Mutations in a minibinder against a Thermicanus pyridoxamine 5'-phosphate oxidase family protein

The binder covers a surface made mostly of loops and one face of a helix, where nonpolar side chains lie among acidic and basic ones. This surface belongs to a pyridoxamine 5'-phosphate oxidase family protein from Thermicanus, of which the sequence may represent one domain. Nothing here was measured: all structures and effects come from computational prediction.

Target sequence: MAESARPDLSPDMISLLEKERLVLLGTIDDETKGPSVNSISWVHAVSAKKIRFALDGRSRLLQNIASEPQVTLTFFANERIYTLSGKASLLAKEADGVPIRLAIFEVEIDTVRDVLFYGAKITQEPTYEKTYNPEAAHKLDSQVFSALKKA

Starting binder, 91 residues: MTAEEAYKILSKLYKEDPKKYDEVVEEAKKEPDAIANLLKLLAKELASGKKSKEEIAKNFQLDFEIIKAFQGINPEEELEKILKKFGLYSN

Here is the predicted structure of the unmutated complex.
């Protein structure tokens, strides 16, 4: 392994998570008990040990986390891929200050691992764009990040 | 109804009869609950005094776009139904 597991986020990782970024959320499916992977973008590092994210309040992922709080968050950064693991807890069923129903979770981080296979580097991070009104998208993102910080 | 028409009705109602505004919020909670959240945000912005009327009205319009994108509902139609029940909209 090129790097041993860390117990927390590095300062650089915290800085990178100040803005909206593609993150893959790993959960245990409540029905099948198998791994489930979903993409999210509203993720904020509160500290080196605590990271928060928002989910649609109607998402079945809420049941997955309620059934098994151990989760992973995977993101691309620094030409690598990092996966953090920890237990998620529900901070709010409904985020304050947003026009849609969002649940807020906080993860107490156990480990952060570089999970890119040996002998490689990431040359280009995936990008995405919003498919609805850009001004509305910017406003919503700002509201959600404010809610994540205040939770 | 339009987002602009809804804003004018709801902002006036908030100022003149906040208890009736709260009743409209309670009706909106039945379904869909996105409308209740919209009304709570409007009330919070109107109460804060930190933003201009023009900015609050714009945010209300953008919230309609957000709700359409995420919830698959038409907030114009839902608010029209609710406001008609309260005698606040007739056209």
């Amino acid at each position: 392994m090129a790097e041993s597991a860390r117990p927390d986020l590095s300062p650089d990782m915290i800085s990178l998570l100040e803005k909206e970024r593609l993150v893959l959320l790993g959960t245990i499916d409540d029905e099948t008990k198998g791994p489930s992977v979903n993409s999210i973008s509203w993720v904020h590092a509160v500290s080196a040990k605590k990271i928060r994210f928002a989910l649609d309040g109607r998402s079945r992922l809420l049941q997955n986390i309620a059934s098994e709080p151990q989760v992973t968050l995977t993101f691309f950064a620094n030409e690598r891929i990092y996966t953090l693991s920890g237990k998620a807890s529900l901070l709010a069923k409904e985020a304050d200050g947003v026009p849609i129903r969002l649940a807020i979770f906080e993860v107490e981080i156990d480990t952060v691992r570089d999970v890119l296979f040996y002998g490689a580097k990431i040359t280009q991070e995936p990008t995405y764009e919003k498919t609805y009104n850009p001004e509305a998208a910017h406003k919503l993102d700002s509201q959600v990040f404010s809610a994540l910080k205040k939770a | 109804m339009t987002a602009e028409e809804a804003y004018k009705i709801l902002s006036k109602l908030y100022k003149e009869d906040p208890k009736k505004y709260d009743e409209v919020v309670e009706e909106a909670k039945k379904e869909p609950d996105a409308i209740a959240n919209l009304l709570k945000l409007l009330a919070k912005e109107l109460a804060s005094g930190k933003k201009s009327k023009e900015e609050i009205a714009k945010n209300f319009q953008l919230d309609f776009e957000i709700i359409k994108a995420f919830q698959g509902i038409n907030p114009e139609e839902e608010l029209e139904k609710i406001l008609k029940k309260f005698g606040l909209y007739s056209n």

The binder docks through helices 3 and 4 and the loop before helix 3. Each round is compared with the baseline, the best design so far, which is initially the starting binder. Mutations always refer to the binder.

Round 1 introduces N59F/Q71D in helix 4. Asn59 rests against target Lys139, while Gln71 only grazes target Arg58, Ile100 and Arg101. The predicted effect is strongly negative, and the binder has no reliable placement. A bulky ring may fit poorly beside Lys139, or the new carboxylate may be repelled by nearby target Asp56, but neither idea can be checked without a pose.

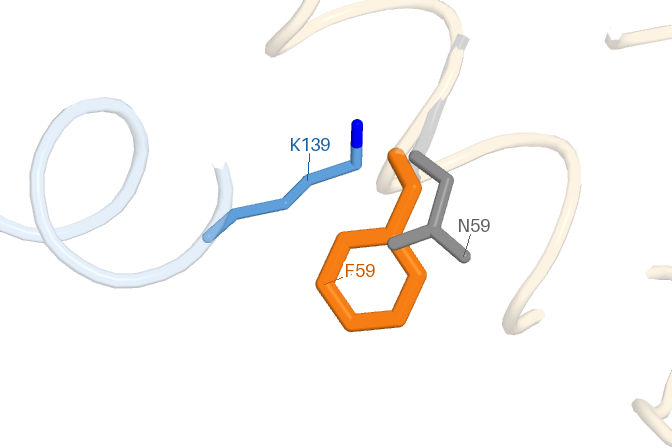
N59F near target Lys139, with the variant superposed on the earlier design's pose (old side chain gray, new side chain orange, target residues blue). The close-ups each come from a single predicted structure, whose polar contacts are dashed; the text follows the consensus of the predictions, so the two can differ.

Round 2 tests D22E/Q71R. Asp22 in helix 2 has no persistent target contact, and Gln71 has only its glancing ones. The predicted effect is positive, and the pair enters the baseline. Arg71 forms a salt bridge with target Asp56, hydrogen bonds to the Arg101 backbone and lies against Ile100 and Arg58, despite sharing the latter's charge. Binder Ile67 gains contact with target Pro99, while binder Phe70 loses a backbone hydrogen bond to Arg58. Since Glu22 stays off the interface, the long, charged arginine is the likelier contributor.

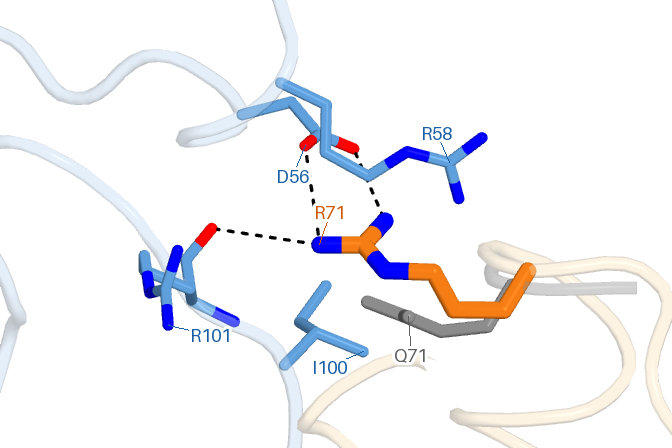
Q71R with target Asp56, Arg58, Ile100 and Arg101.

In round 3, A34L/I66S replaces a helix 3 alanine that skims target Pro99 and a helix 4 isoleucine seated among target Pro99, Ile100, Ala136 and Leu140. This has a negative predicted effect. Leu34 adds no firm contact, Ser66 scarcely reaches the nonpolar cluster, and binder Arg71 leaves Ile100. New contacts from binder Asp33 and Asp63 apparently cannot make up for the lost packing.

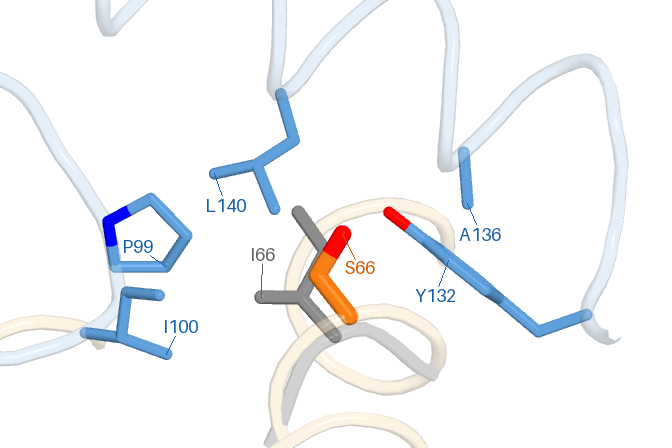
I66S with target Pro99, Ile100, Tyr132, Ala136 and Leu140.

Round 4 applies L62I/I66E. Leu62 lies along Glu135, Ala136 and Lys139 of the target helix, one binder turn from Ile66 and its nonpolar cluster. The predicted effect is negative and large, with no dependable pose. The cost of burying a carboxylate at position 66 is a plausible cause, although the altered branching at 62 may contribute.

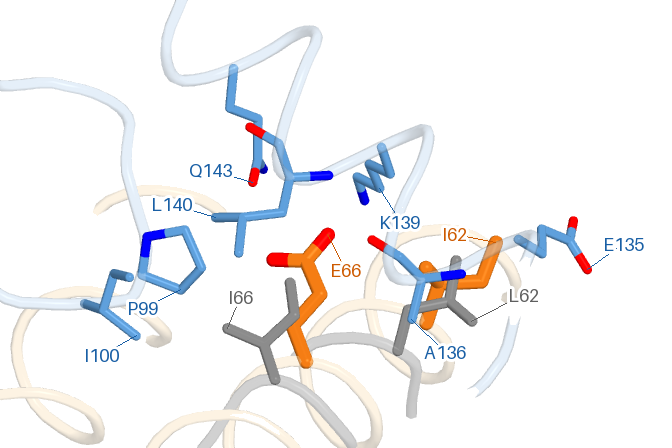
L62I/I66E with target Pro99, Ile100, Glu135, Ala136, Lys139 and Leu140.

L41K/L62Q, in round 5, changes Leu62 together with Leu41, which extends from helix 3 onto target Gly97, Val98 and Pro99. A strongly negative effect is predicted, and the complex cannot be modelled with confidence. Both leucines have become polar, and lysine seems especially ill suited to that uncharged stretch of loop.

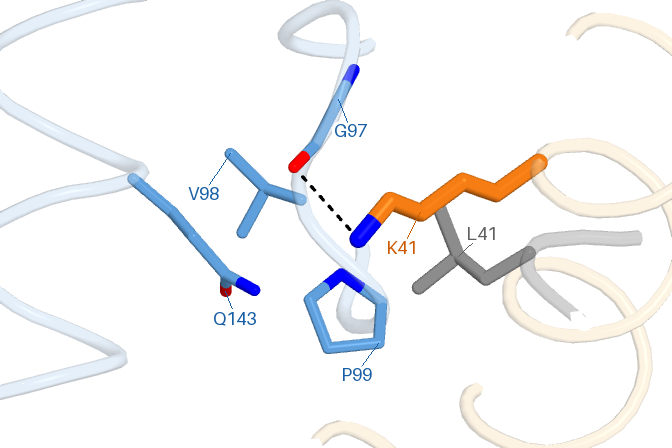
L41K with target Gly97, Val98, Pro99 and Gln143.

Round 6 puts rings at the same two sites, on the target loop and helix, with L41H/L62F. The predicted effect is negative. Both residues keep the leucines' partners, and His41 adds a hydrogen bond to target Gln143. However, binder Asn37 and Ile67 stop packing against Pro99, and binder Lys58 loses its salt bridge to target Glu135, suggesting that the rings displace their neighbors.

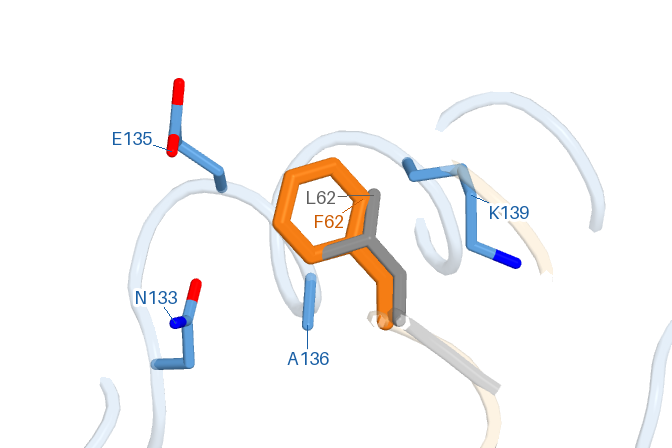
L62F with target Asn133, Glu135, Ala136 and Lys139.

Round 7 makes L41I/L62E, again replacing the leucines that cover target Gly97 to Pro99 and Glu135, Ala136 and Lys139. The predicted effect is neutral, and the baseline stands. Ile41 preserves the loop contacts, and Glu62 retains the helix contacts, although binder Arg71 loses its hydrogen bond to target Arg101. Repulsion from Glu135 may be offset by the nearby Lys139. This tolerance of a charge at 62 points toward Lys41 as the main problem in round 5.

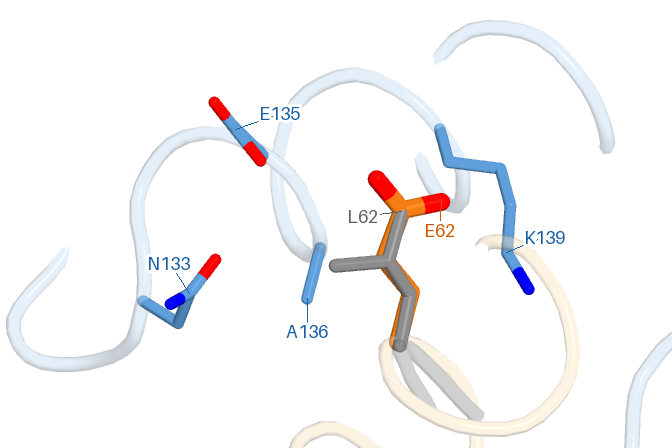
L62E with target Asn133, Glu135, Ala136 and Lys139.

Round 8 examines A34V/K44R in helix 3, where Ala34 brushes target Pro99 and Lys44 pairs with target Asp96. Essentially no effect is predicted, so neither mutation is kept. Arg44 maintains the salt bridge, as expected of another long cation. Val34 reaches target Ile100, a gain perhaps cancelled as binder Asn37 and Ile67 slip off Pro99.

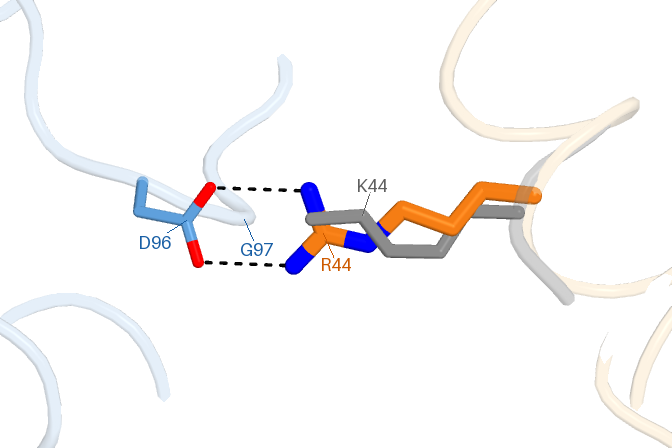
K44R with target Asp96 and Gly97.

In round 9, L41Y/K58L alters the leucine on target Gly97 to Pro99 and the helix 4 lysine paired with target Glu135. Here the predicted effect is negative. Tyr41 hydrogen bonds to target Gln143 but keeps only Gly97 of its loop partners, and Leu58 makes no lasting contact. Binder Asn37 and Ile67 again leave Pro99. Either the poorer loop packing or the missing salt bridge could be responsible.

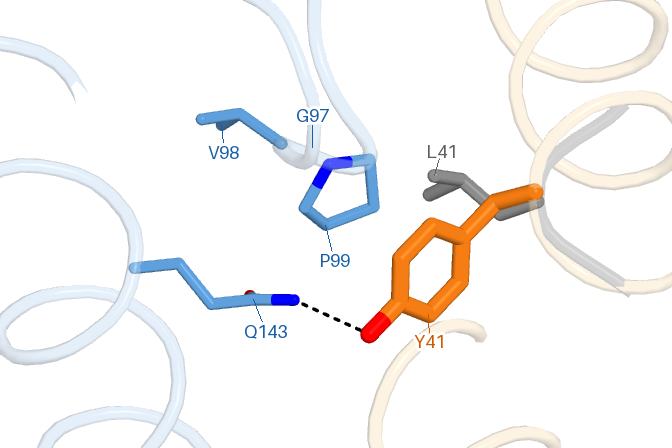
L41Y with target Gly97, Val98, Pro99 and Gln143.

Round 10 combines L41I/F70H. Leu41 covers its usual loop segment, and Phe70 in helix 4 sits among target Trp42, Ile100, Tyr132 and Leu140. With a positive predicted effect, this variant becomes the baseline. Ile41 keeps the same partners, while His70 stays against Trp42, Ile100 and Leu140 and hydrogen bonds to Tyr132. Binder Glu65 gains contact with target Ala136, and binder Arg71 loses its hydrogen bond to Arg101. A ring that both packs and hydrogen bonds may suit this site, though its contribution cannot be separated from that of Ile41.

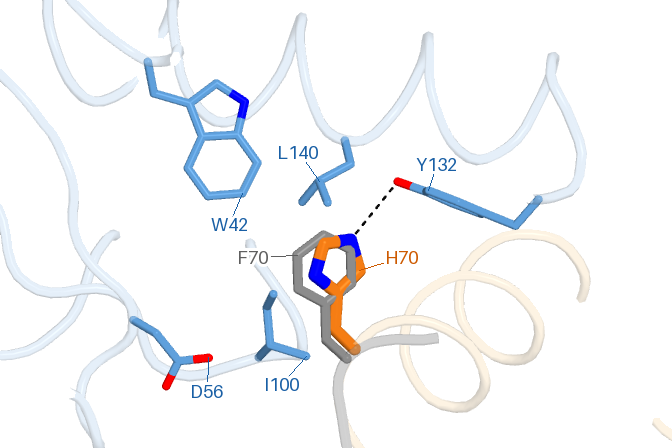
F70H with target Trp42, Asp56, Ile100, Tyr132 and Leu140.

Round 11 brings N37V/F64V. Asn37 in helix 3 rests on target Pro99 and hydrogen bonds to its backbone and to Glu94, whereas Phe64 in helix 4 has no regular target contact. The predicted effect is positive, and both mutations are carried forward. Val37 keeps only the packing against Pro99, Val64 remains off the interface, and binder Glu65 leaves target Ala136. These contacts do not explain the gain.

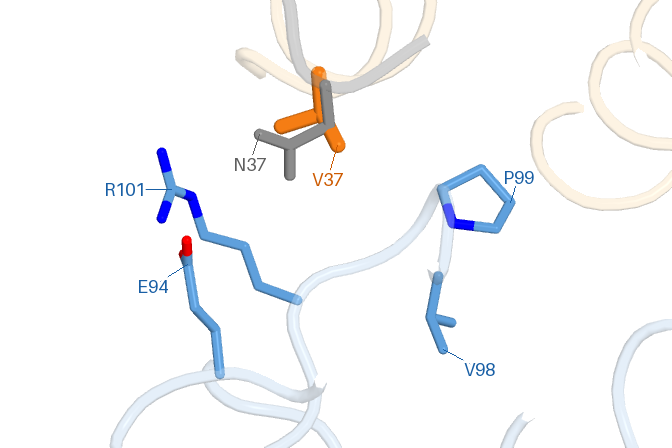
N37V with target Glu94, Val98, Pro99 and Arg101.

Round 12 tests D63N/I66T in helix 4. Asp63 touches target Pro99 and forms a salt bridge with Lys139, and Ile66 contacts Pro99, Ala136 and Leu140. The predicted effect is sharply negative. Asn63 trades the salt bridge for a hydrogen bond, and Thr66 no longer reaches Ala136. As with serine and glutamate, a polar replacement at 66 probably serves the nonpolar cluster poorly.

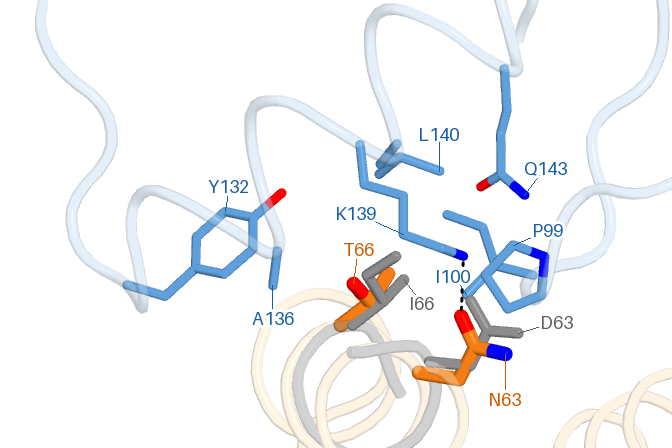
D63N/I66T with target Pro99, Ala136, Lys139 and Leu140.

V37N/D63N, in round 13, changes two residues that touch target Pro99, one of them the salt bridge partner of Lys139. The predicted effect is negligible, and the baseline is retained. Both asparagines still touch Pro99, with Asn37 hydrogen bonding to target Glu94 and Asn63 to Gln143. Binder Asn59 now hydrogen bonds to Lys139, perhaps compensating for the salt bridge, although binder Lys51 also approaches that like charge. The result implicates Thr66 in round 12 and casts doubt on Val37 as the source of the gain in round 11.

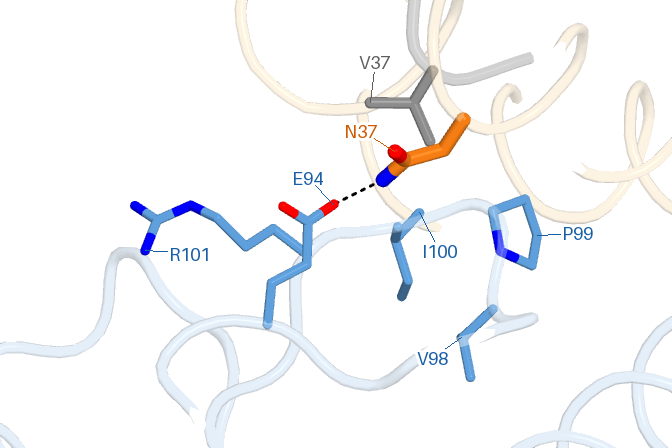
V37N with target Glu94, Val98, Pro99, Ile100 and Arg101.

Round 14 makes A69Q/R71K in helix 4. Ala69 lies against target Tyr132, and Arg71 pairs with Asp56 while contacting Arg58 and Ile100. A large negative effect is predicted. Lys71 still touches Ile100 but loses the salt bridge while remaining near the positive Arg58, so charge alone seems insufficient here. Gln69 keeps the Tyr132 contact, though its added bulk may also carry a cost.

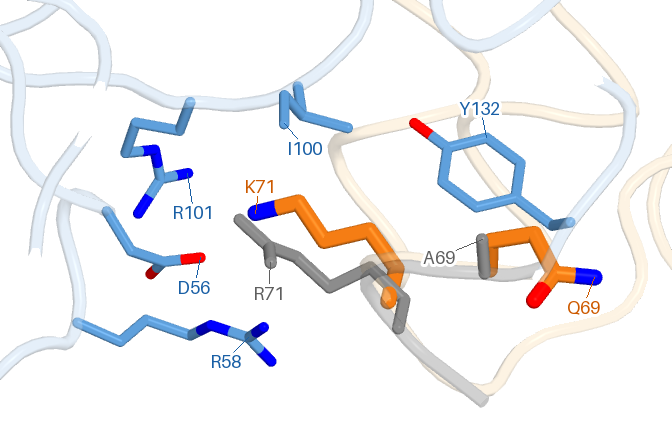
A69Q/R71K with target Asp56, Arg58, Ile100, Arg101 and Tyr132.

In round 15, D33L/A69S replaces the loop aspartate paired with target Arg101 and the alanine on target Tyr132. The predicted effect is strongly negative. Leu33 makes no sustained contact. Ser69 stays against Tyr132, but binder His70 exchanges its hydrogen bond to that tyrosine for simple packing and loses Leu140. The missing salt bridge and the disturbance around His70 are both plausible causes.

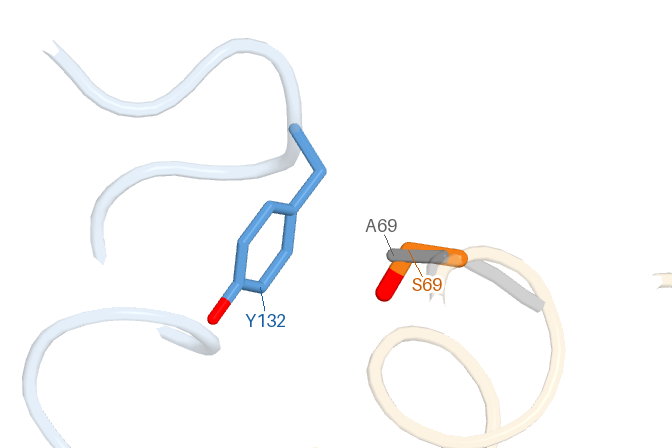
A69S with target Tyr132.

Round 16 applies V37N/D63H to the valine on target Pro99 and the aspartate spanning Pro99 and Lys139. Its predicted effect is negative by a wide margin. Asn37 and His63 make the same contacts as the two asparagines of round 13, and binder Glu65 leaves target Asn133. Since these two variants differ only at 63, the penalty traces to histidine. The contacts do not clearly show why, although its ring may be too large for the site.

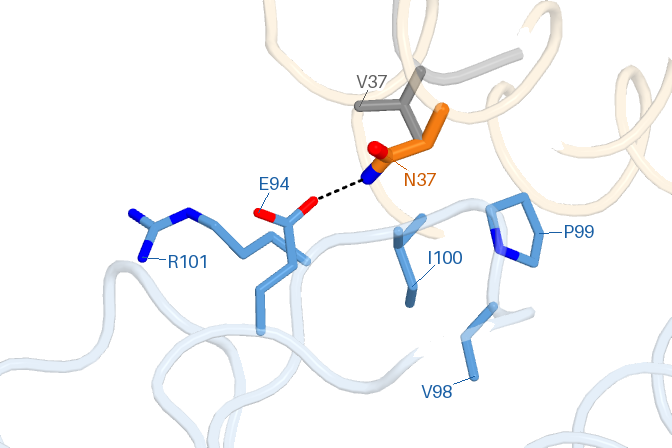
V37N with target Glu94, Val98, Pro99, Ile100 and Arg101.

The best design overall is the baseline from round 11, carrying D22E/N37V/L41I/F64V/F70H/Q71R. Its interface is modelled with confidence, and its predicted effect relative to the start is strongly positive.

Final sequence: MTAEEAYKILSKLYKEDPKKYEEVVEEAKKEPDAIAVLLKILAKELASGKKSKEEIAKNFQLDVEIIKAHRGINPEEELEKILKKFGLYSN

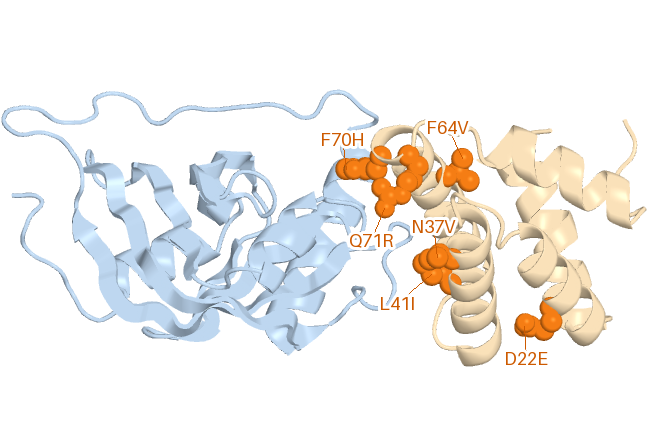
The final complex, with the target pale blue, the binder pale orange and side chains that differ from the start as orange spheres.

The predictions favor a nonpolar center built around target Pro99, with isoleucine at binder position 66 reaching Ala136 and Leu140, and leucine or isoleucine at 41 covering Gly97 to Pro99. Beside it, they favor histidine at 70 and alanine at 69 against target Tyr132, and arginine at 71 to reach target Asp56. The best design also pairs binder Asp33 with target Arg101, Lys44 with Asp96, Lys58 with Glu135 and Asp63 with Lys139. There appears to be room for arginine at 44, asparagine at 37 and 63, and glutamate in place of leucine at 62.

The predictions disfavor histidine at 63 and variants with polar residues at 66, lysine or rings at 41, or lysine or aspartate at 71. Variants that remove the charge at 33 or 58, replace Ala69, or place phenylalanine at 59 or 62 also fare worse. Because the mutations come in pairs, most of these preferences remain inferences about predicted binding.